# Reading a nanobody interface on a hemerythrin-like protein

## The starting design and how it sits

Our target is a hemerythrin-like domain-containing protein from a Rhodospirillaceae bacterium. The binder is a nanobody, a single antibody domain that reaches out with three loops, CDR1, CDR2 and CDR3. Everything here, structures and binding outcomes alike, is computed from models of the two proteins together; nothing is measured.

Target sequence: MASKIGFVEWQDSFELGYQPLDDSRRFLVESLNDLSRALGDGDYSEGGRLSLRFINAARRHFAREEDILEVIEFPGREDHKAHHGKLITIAKNLEKLCQDHPDPEDVNRGFLELMNMLLDDVIQGDQDFRDYLPRD

Starting binder sequence: QVQLQESGGGLVQPGGSLRLSCAASGSTSRISTMGWYRQAPGKQRELVAAIQRYGFTDYADSVKGRFTISRDNAKNTVYLQMNSLKPEDTAVYYCTAEEYYRSGEYWGQGTQVTVSS

In silico complex, binder last:
């Protein structure tokens, strides 16, 4: 199950139609795939570095998204913010698991949890505010 | 509105196996997590297993290694394979579904599993 489920091909149907958010959402999915590859190879040093890269990119993306949701007065803004916070916590736990005498089973479980949280947000949850976004 | 239909319960001897199924119908596009809870007579309802849309699973400690949850997203159906059944697994098993961001929660009517010699 573990490493093979981490390869997600970006599809046009994932796009919100708002390039600033879509560019960073695509980057996060690509970062997830890179992380999956490193962990599938058993390279936990690289897995840790890629987890940190993901965390930094995710924080920047979520900050931008949350600011936009405030400006457009999206009613579900607080639910998205809470989901983003949980996702960052999961990513931090994965980074830690990669550094402290990695147990492959714990690492794979941490990755799967991260993947599910990101894909729930990117593929499904973000669509809830698509119609509130500017049309360009 | 989501409706959940369970099947697969029954009577089985200790050491035996059963497979539960639960299909979701209705407005299913927002379902993120599906799973199973159980309630034995005189006890509180407890989580047995849950599976998120993209494969993350969670199991009660008492069933780890014996039960396997799986999900067919195209059919909006969750399965619980229960192996090495013990008398203490006897309970009513309820299918559950939860929407993204905890915006909705749905429960099946329950199916009885009885493990008895």
């Amino acid at each position: 199950m573990a490493s093979k489920i981490g390869f997600v091909e970006w599809q046009d149907s994932f796009e919100l139609g708002y390039q600033p958010l879509d560019d960073s959402r695509r980057f996060l999915v690509e970062s997830l795939n890179d992380l999956s590859r490193a962990l599938g190879d058993g390279d936990y040093s690289e897995g840790g570095r890629l987890s940190l890269r993901f965390i930094n990119a995710a924080r920047r993306h979520f900050a931008r998204e949350e600011d936009i949701l405030e400006v457009i007065e999206f009613p579900g803004r607080e639910d998205h913010k809470a989901h983003h916070g949980k996702l960052i916590t999961i990513a931090k736990n994965l980074e830690k698991l990669c550094q402290d005498h990695p147990d492959p089973e714990d690492v794979n479980r941490g990755f799967l949890e991260l993947m599910n949280m990101l894909l729930d947000d990117v593929i499904q949850g973000d669509q809830d505010f698509r119609d509130y976004l500017p049309r360009d | 509105q989501v409706q959940l239909q369970e099947s697969g319960g029954g009577l089985v001897q200790p050491g035996g196996s059963l497979r539960l199924s639960c299909a979701a119908s209705g407005s299913t596009s927002r379902i993120s997590t599906m799973g199973w809870y159980r309630q034995a007579p005189g006890k509180q309802r407890e989580l047995v297993a849950a599976i998120q849309r993209y494969g993350f699973t969670d199991y009660a400690d008492s069933v780890k290694g014996r039960f396997t949850i799986s999900r067919d997203n195209a059919k909006n159906t969750v399965y619980l394979q229960m192996n090495s059944l013990k008398p203490e697994d006897t309970a009513v098993y309820y299918c559950t579904a939860e929407e993204y961001y905890r915006s909705g929660e749905y429960w099946g009517q329950g199916t009885q599993v009885t493990v008895s010699s």

Numbering simply counts along each chain, so it won't match the usual antibody schemes.

The modelled nanobody sits across target helices that mix acidic residues with a few greasy ones. From CDR1, binder Arg30 forms a salt bridge with target Asp128. CDR2 does much of the work: Gln52 hydrogen-bonds to Asn116, Tyr54 packs among Asn116, Leu119, Asp120 and Ile123, Phe56 covers Arg109, Leu112, Glu113 and Asn116, and Asp58 pairs with Arg109. The backbones of Tyr54 and Thr57 add hydrogen bonds to Asn116 and Arg109. From CDR3, Tyr100 rests on Gln124, while Tyr101 lies against Asp79, His80, His83 and Gly125 and hydrogen-bonds to Asp121.

Each design below edits the working design, meaning the best one so far.

## Tyr54 and its neighbours across the loops

We begin in the middle of CDR2 with Y54L. In summary, Y54L is a predicted setback, and the working design stays as it is. Tyr54 packs on four target residues, and its backbone holds Asn116. With leucine, the model finds no placement it can trust, so there are no new contacts to read. Leucine is greasy but lacks the aromatic ring, which may be what this mixed surface misses.

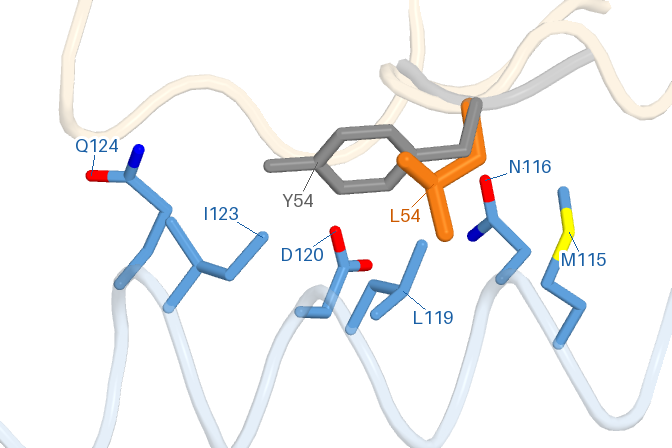
Y54L laid onto the earlier design's pose, with target residues including Asn116, Leu119, Asp120 and Ile123; the old side chain is gray, the new one orange and the target blue. Here and below, any dashes link polar atoms that lie close in one sampled model; the text counts only contacts that most of the models share.

The next design pairs S32K, in CDR1, with Y54N. For binding to the target, this pair is predicted to be harmful, and neither edit is kept. Ser32 only grazes Asp120 beforehand, whereas Tyr54 is a major contact. The modelled pose becomes unreliable. Asparagine is small and has no ring, a likely weakness, but the two edits arrive together and we can't divide the blame.

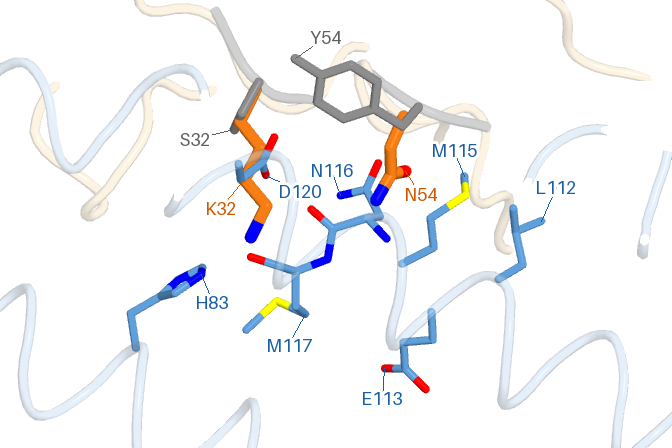
Y54N and S32K laid onto the earlier design's pose, with target residues including Asn116 and Asp120.

Now R30T in CDR1 comes with Y101R in CDR3. Binding is evaluated computationally for the pair, which is expected to hurt it, so both are dropped. Arg30 starts with a salt bridge to Asp128, and Tyr101 with its packing around His80 and His83 plus the hydrogen bond to Asp121. No dependable pose replaces them. Threonine carries no charge to offer Asp128, and arginine has no aromatic ring; either loss could matter.

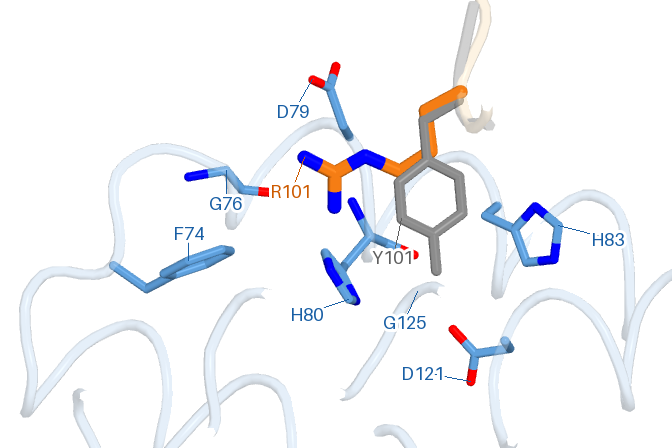
Y101R laid onto the earlier design's pose, with target residues including His80, His83 and Asp121.

Another pair follows: S32N and Y101G. In summary, S32N with Y101G is a predicted setback, and the working design is unchanged. Ser32 has little to lose. Tyr101 has a lot, and glycine has no side chain with which to pack on the histidines or reach Asp121. That is the plausible reason, though the model again gives no pose firm enough to confirm it.

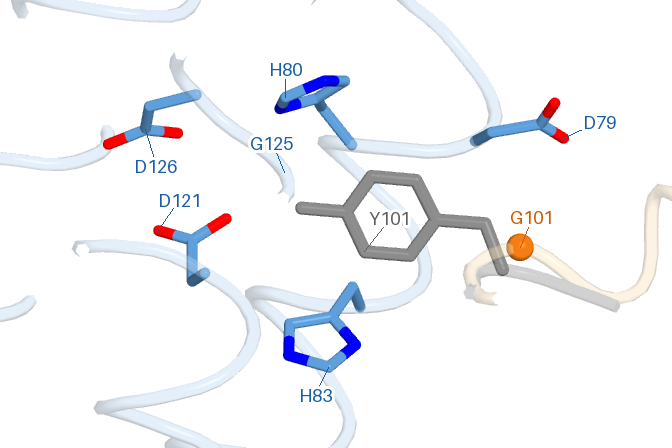
Y101G laid onto the earlier design's pose, with target residues including His80, His83 and Asp121.

Back to CDR2 for Y54Q, on its own. For binding to the target, Y54Q is predicted to be harmful, and Tyr54 stays. Glutamine is polar and longer than asparagine, but it too lacks a ring, and the model can't place the complex with confidence. Leucine and glutamine, each tested alone, both fall short here, so neither grease nor polarity by itself appears to replace the tyrosine.

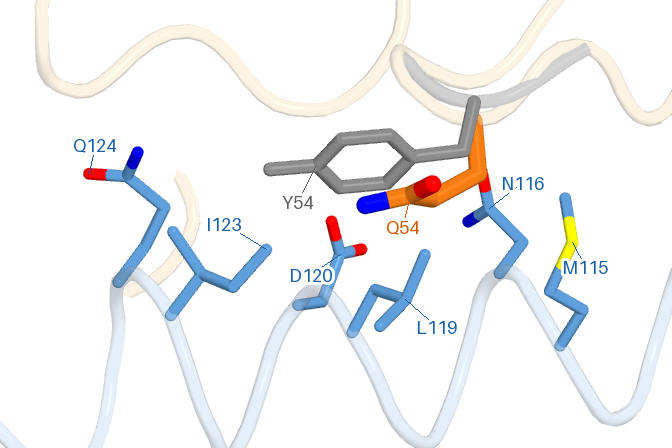
Y54Q laid onto the earlier design's pose, with target residues including Asn116, Leu119, Asp120 and Ile123.

## Positions 52 and 32, facing the acids

Two residues earlier in CDR2, we make Q52R. Binding is evaluated computationally for Q52R, which is predicted to help, so Arg52 joins the working design. Gln52 packs on Asn116 and hydrogen-bonds to it. Arg52 keeps the packing, gives up that hydrogen bond and gains a salt bridge with Glu113. A positive charge facing an acidic target residue is a sensible explanation.

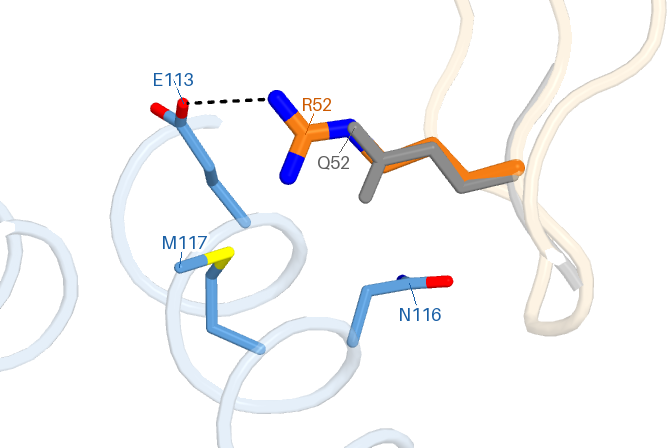
Q52R beside target residues Glu113 and Asn116.

With Arg52 in place, we try S32K alone. In summary, S32K is a predicted setback here, and Ser32 remains. That may surprise you, because Lys32 does pack on Asp120 and form a salt bridge with Asp121. But other contacts move: Arg52 leaves Glu113 for Asp121, Tyr54 loses Ile123, and the Gly55 backbone loses its hydrogen bond to Asn116. Perhaps two positive side chains sharing Asp121 gain less than they cost.

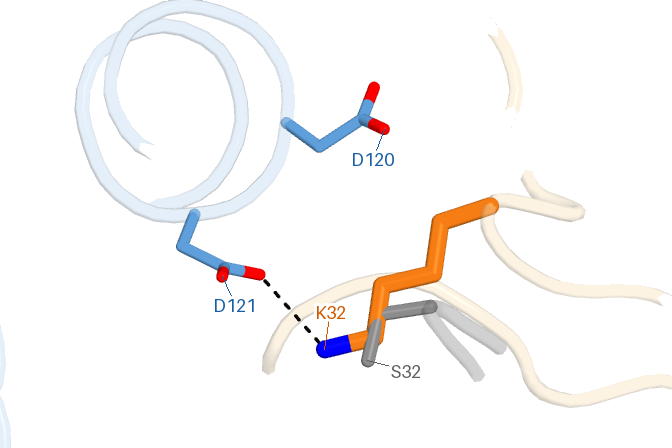
S32K in the working design, beside target residues Asp120 and Asp121.

## CDR2's far end and the tip of CDR3

Further along CDR2, the next design combines F56N and D58Q. For binding to the target, the pair is predicted to be very harmful, a large drop, and both are left behind. Phe56 covers Leu112 and its neighbours, while Asp58 pairs with Arg109. Asparagine offers little greasy surface, and glutamine has no charge for the arginine. Both losses look costly, but the pose is unreliable and the edits can't be separated.

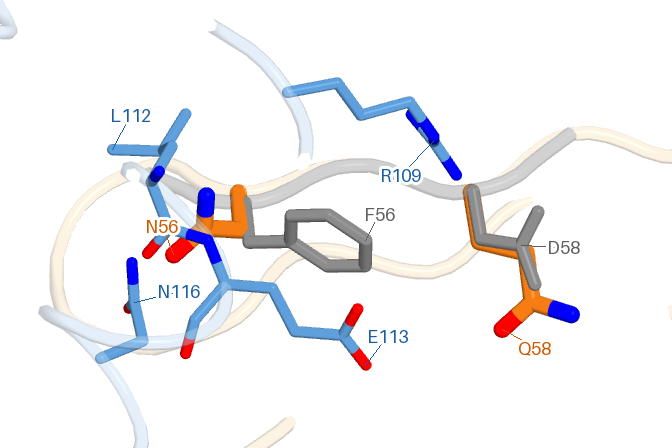
F56N and D58Q laid onto the earlier design's pose, with target residues Arg109, Leu112, Glu113 and Asn116.

In CDR3, we test Y101H by itself. Binding is evaluated computationally for Y101H, which is predicted to hurt, so Tyr101 stays. Here the pose is readable. His101 still packs on Asp79, His80 and His83, but the hydrogen bonds that Tyr101 makes to His80 and Asp121 are gone, and so is the packing on Gly125. Histidine is aromatic but smaller, so a ring alone doesn't seem to be enough.

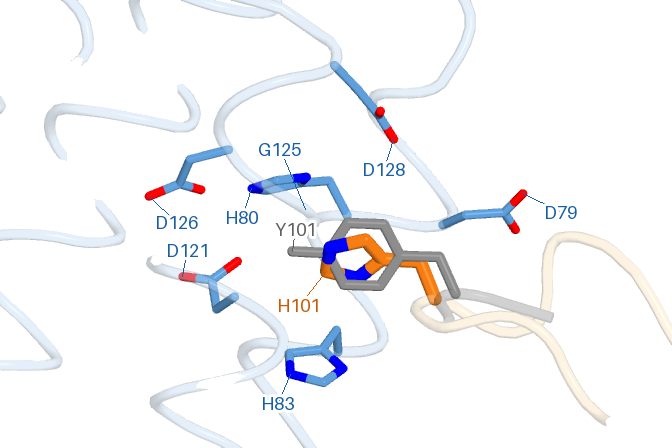
Y101H beside target residues including Asp79, His80, His83 and Asp121.

Next come F56L and Y100R together. In summary, F56L with Y100R is a predicted improvement, and both enter the working design. Leu56 keeps Arg109, Leu112 and Glu113 but lets go of Asn116, and Arg100 packs on the same Gln124 and Gly125 as Tyr100 did. The larger change lies next door: Arg52 swaps Glu113 for Asp120, and Arg53 gains a salt bridge with Asp120. Stronger charge pairing may explain the gain, but we can't credit either edit alone.

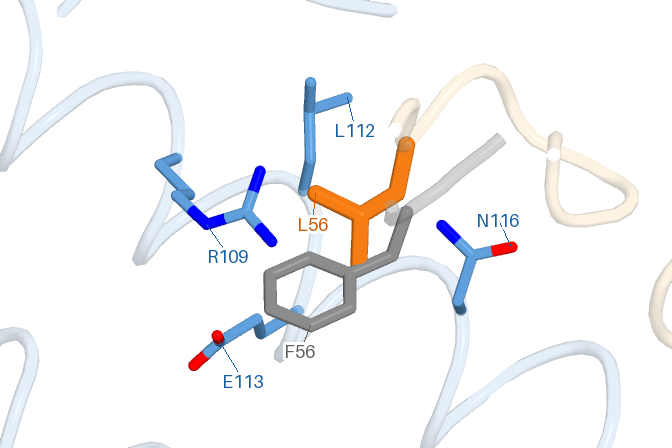
F56L beside target residues Arg109, Leu112, Glu113 and Asn116.

The next design carries R52L and R100Y. For binding to the target, this pair is predicted to be very harmful, a large fall, and the working design keeps both arginines. Arg52 now bridges to Asp120 and Asp121; leucine has no charge with which to do so. Arg100 returns to the original tyrosine. No trustworthy pose emerges, so the loss of charge at 52 is a reasonable suspect rather than a proven cause.

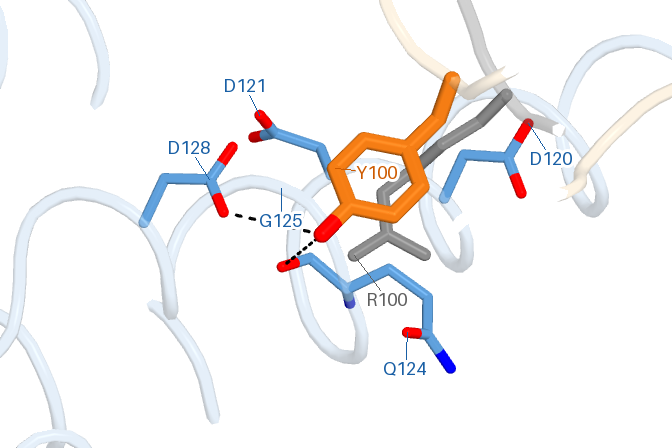
R100Y beside target residues including Asp120, Asp121 and Gln124.

Staying in CDR2, we look at R53N with L56Y. Binding is evaluated computationally for the pair, which is predicted to hurt badly, and neither is adopted. Arg53 holds Asp120 by a salt bridge, and uncharged asparagine cannot. Leu56 sits on Leu112, where tyrosine brings a bulkier, more polar side chain. The model no longer settles on a clear arrangement, and the shares of blame stay unknown.

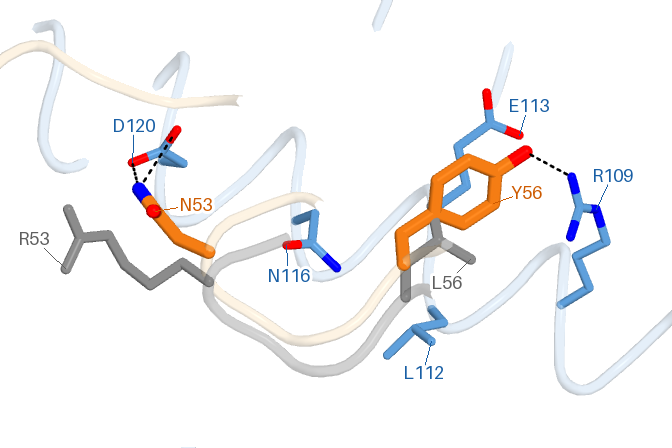
L56Y and R53N beside target residues including Leu112, Glu113 and Asp120.

In CDR3, the edits are R100N and Y101I. In summary, R100N with Y101I is a predicted setback, and Arg100 and Tyr101 stay. Asn100 shifts from Gln124 and Gly125 to Asp121. Ile101 merely grazes His83, Asp121 and Gly125, and Arg52 loses its salt bridge with Asp120. Isoleucine is greasy but can't hydrogen-bond through its side chain, so the tyrosine's link to the Asp121 backbone disappears.

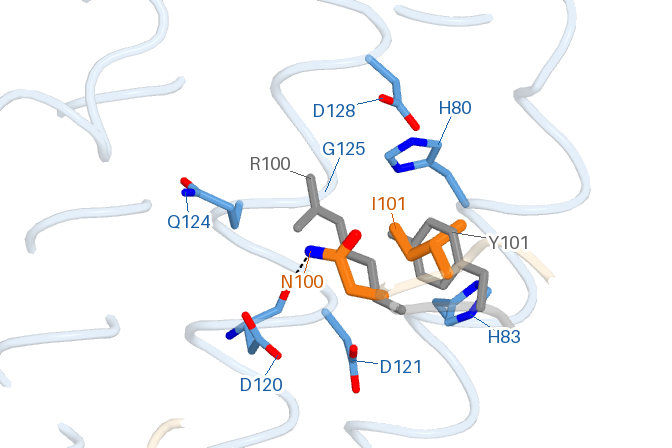
Y101I and R100N beside target residues including His83, Asp121 and Gln124.

## CDR2 beside CDR1, with Tyr101 across the way

Now R52K and T57Y, both in CDR2. For binding to the target, this pair is predicted to be beneficial, and both are carried forward. The contacts don't tell us why. Lys52 still packs on Asn116 but loses the salt bridges to Asp120 and Asp121, while Tyr57 shows the same backbone hydrogen bond to Arg109 that Thr57 had. The gain belongs to the pair.

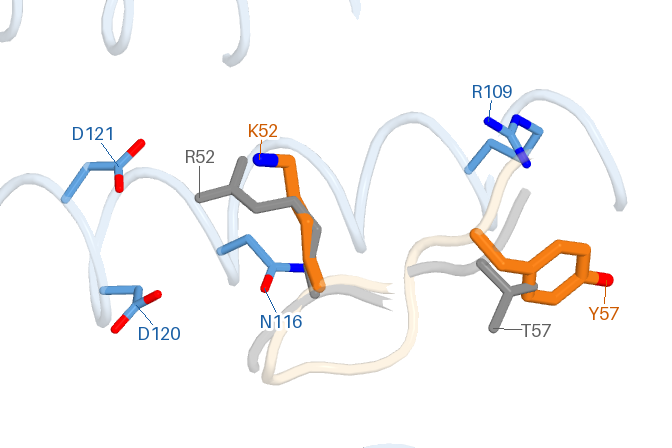
R52K and T57Y beside target residues Arg109, Asn116, Asp120 and Asp121.

The next design has R30N and Y101N. Binding is evaluated computationally for these two, which are predicted to hurt it, so neither is kept. Asn30 has no lasting contact with the target, and the salt bridge to Asp128 goes with the charge. Asn101 just brushes His83. Ser32, Tyr54 and Arg100 all pick up contacts with Asp120, evidently without making up the difference.

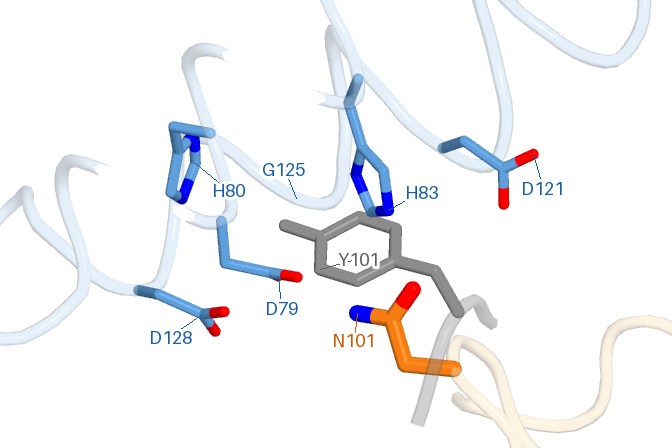
Y101N beside target residues including His80, His83 and Asp121.

S32K comes up again, this time with Lys52 and Tyr57 in the background. In summary, S32K is now a predicted improvement, and Lys32 joins the working design. It packs on Asp120 and Asp121 and forms a salt bridge with Asp121, where Ser32 hardly reached. Lys52 has no salt bridge there, so less competition for the acid could explain the change of fortune, though other positions differ too.

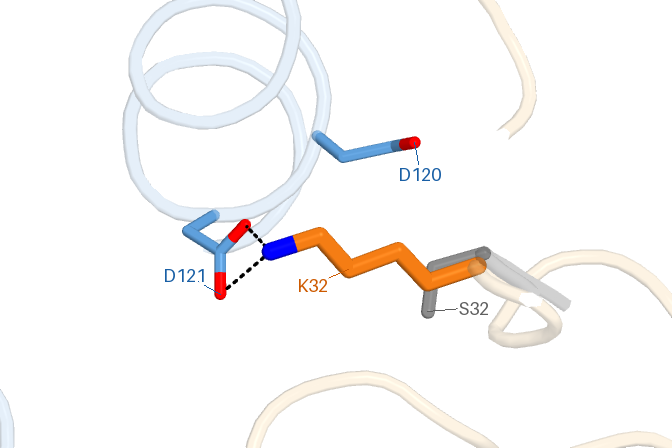
S32K in the updated working design, beside target residues Asp120 and Asp121.

One more pair, R30I and Y101G. For binding to the target, it is predicted to be very harmful, a large drop, and both edits are discarded. Neither Ile30 nor Gly101 holds any steady target contact. Arg100 takes up a salt bridge with Asp128, but that evidently doesn't compensate. Isoleucine has no charge and glycine no side chain, which fits the losses at both ends.

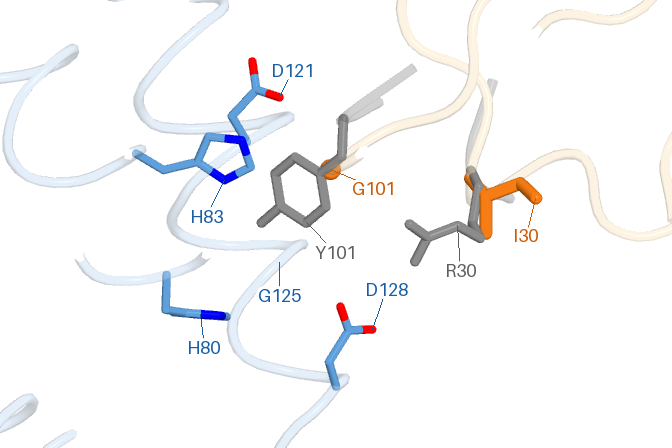
Y101G and R30I beside target residues including His83, Asp121 and Asp128.

## The whole interface

The working design now stands as the best overall. It differs from the start by S32K, Q52K, F56L, T57Y and Y100R, and is predicted to bind far better, with a confidently modelled interface.

Final binder sequence: QVQLQESGGGLVQPGGSLRLSCAASGSTSRIKTMGWYRQAPGKQRELVAAIKRYGLYDYADSVKGRFTISRDNAKNTVYLQMNSLKPEDTAVYYCTAEERYRSGEYWGQGTQVTVSS

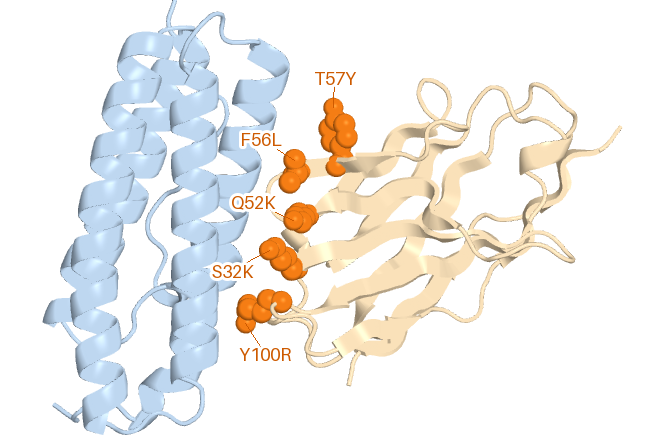
The whole final complex, with the target pale blue, the binder pale orange and the side chains that differ from the start shown as orange spheres.

## What this target wants from a binder

The predictions favor positive charge facing the acidic helices. Arg30 meets Asp128, Lys32 meets Asp121 and Arg53 meets Asp120; every uncharged replacement at 30 or 53 does worse, though always alongside another edit. At 52, arginine beats glutamine on its own, and lysine later serves well as part of a pair. Context matters, however: Lys32 is unhelpful beside Arg52 and helpful beside Lys52.

They also favor tyrosine at two places. At 54, leucine and glutamine each fail alone, so keep the ring. At 101, histidine fails alone, and arginine, glycine, isoleucine and asparagine fail in pairs; the best match is a large aromatic side chain that can also hydrogen-bond around Asp121.

Position 56 calls for something greasy against Leu112. Phenylalanine and leucine both serve, while asparagine and tyrosine appear only in pairs that do much worse. At 58, a negative charge suits Arg109, though its one replacement was never tested alone. Arginine at 100 and tyrosine at 57 came in with winning pairs, so their own value is unsettled.

What to avoid, then, is stripping charge from the residues that face the acids, trimming the two tyrosines, or judging an edit by its new contact alone. Whether any of these designs truly binds remains a question for the bench.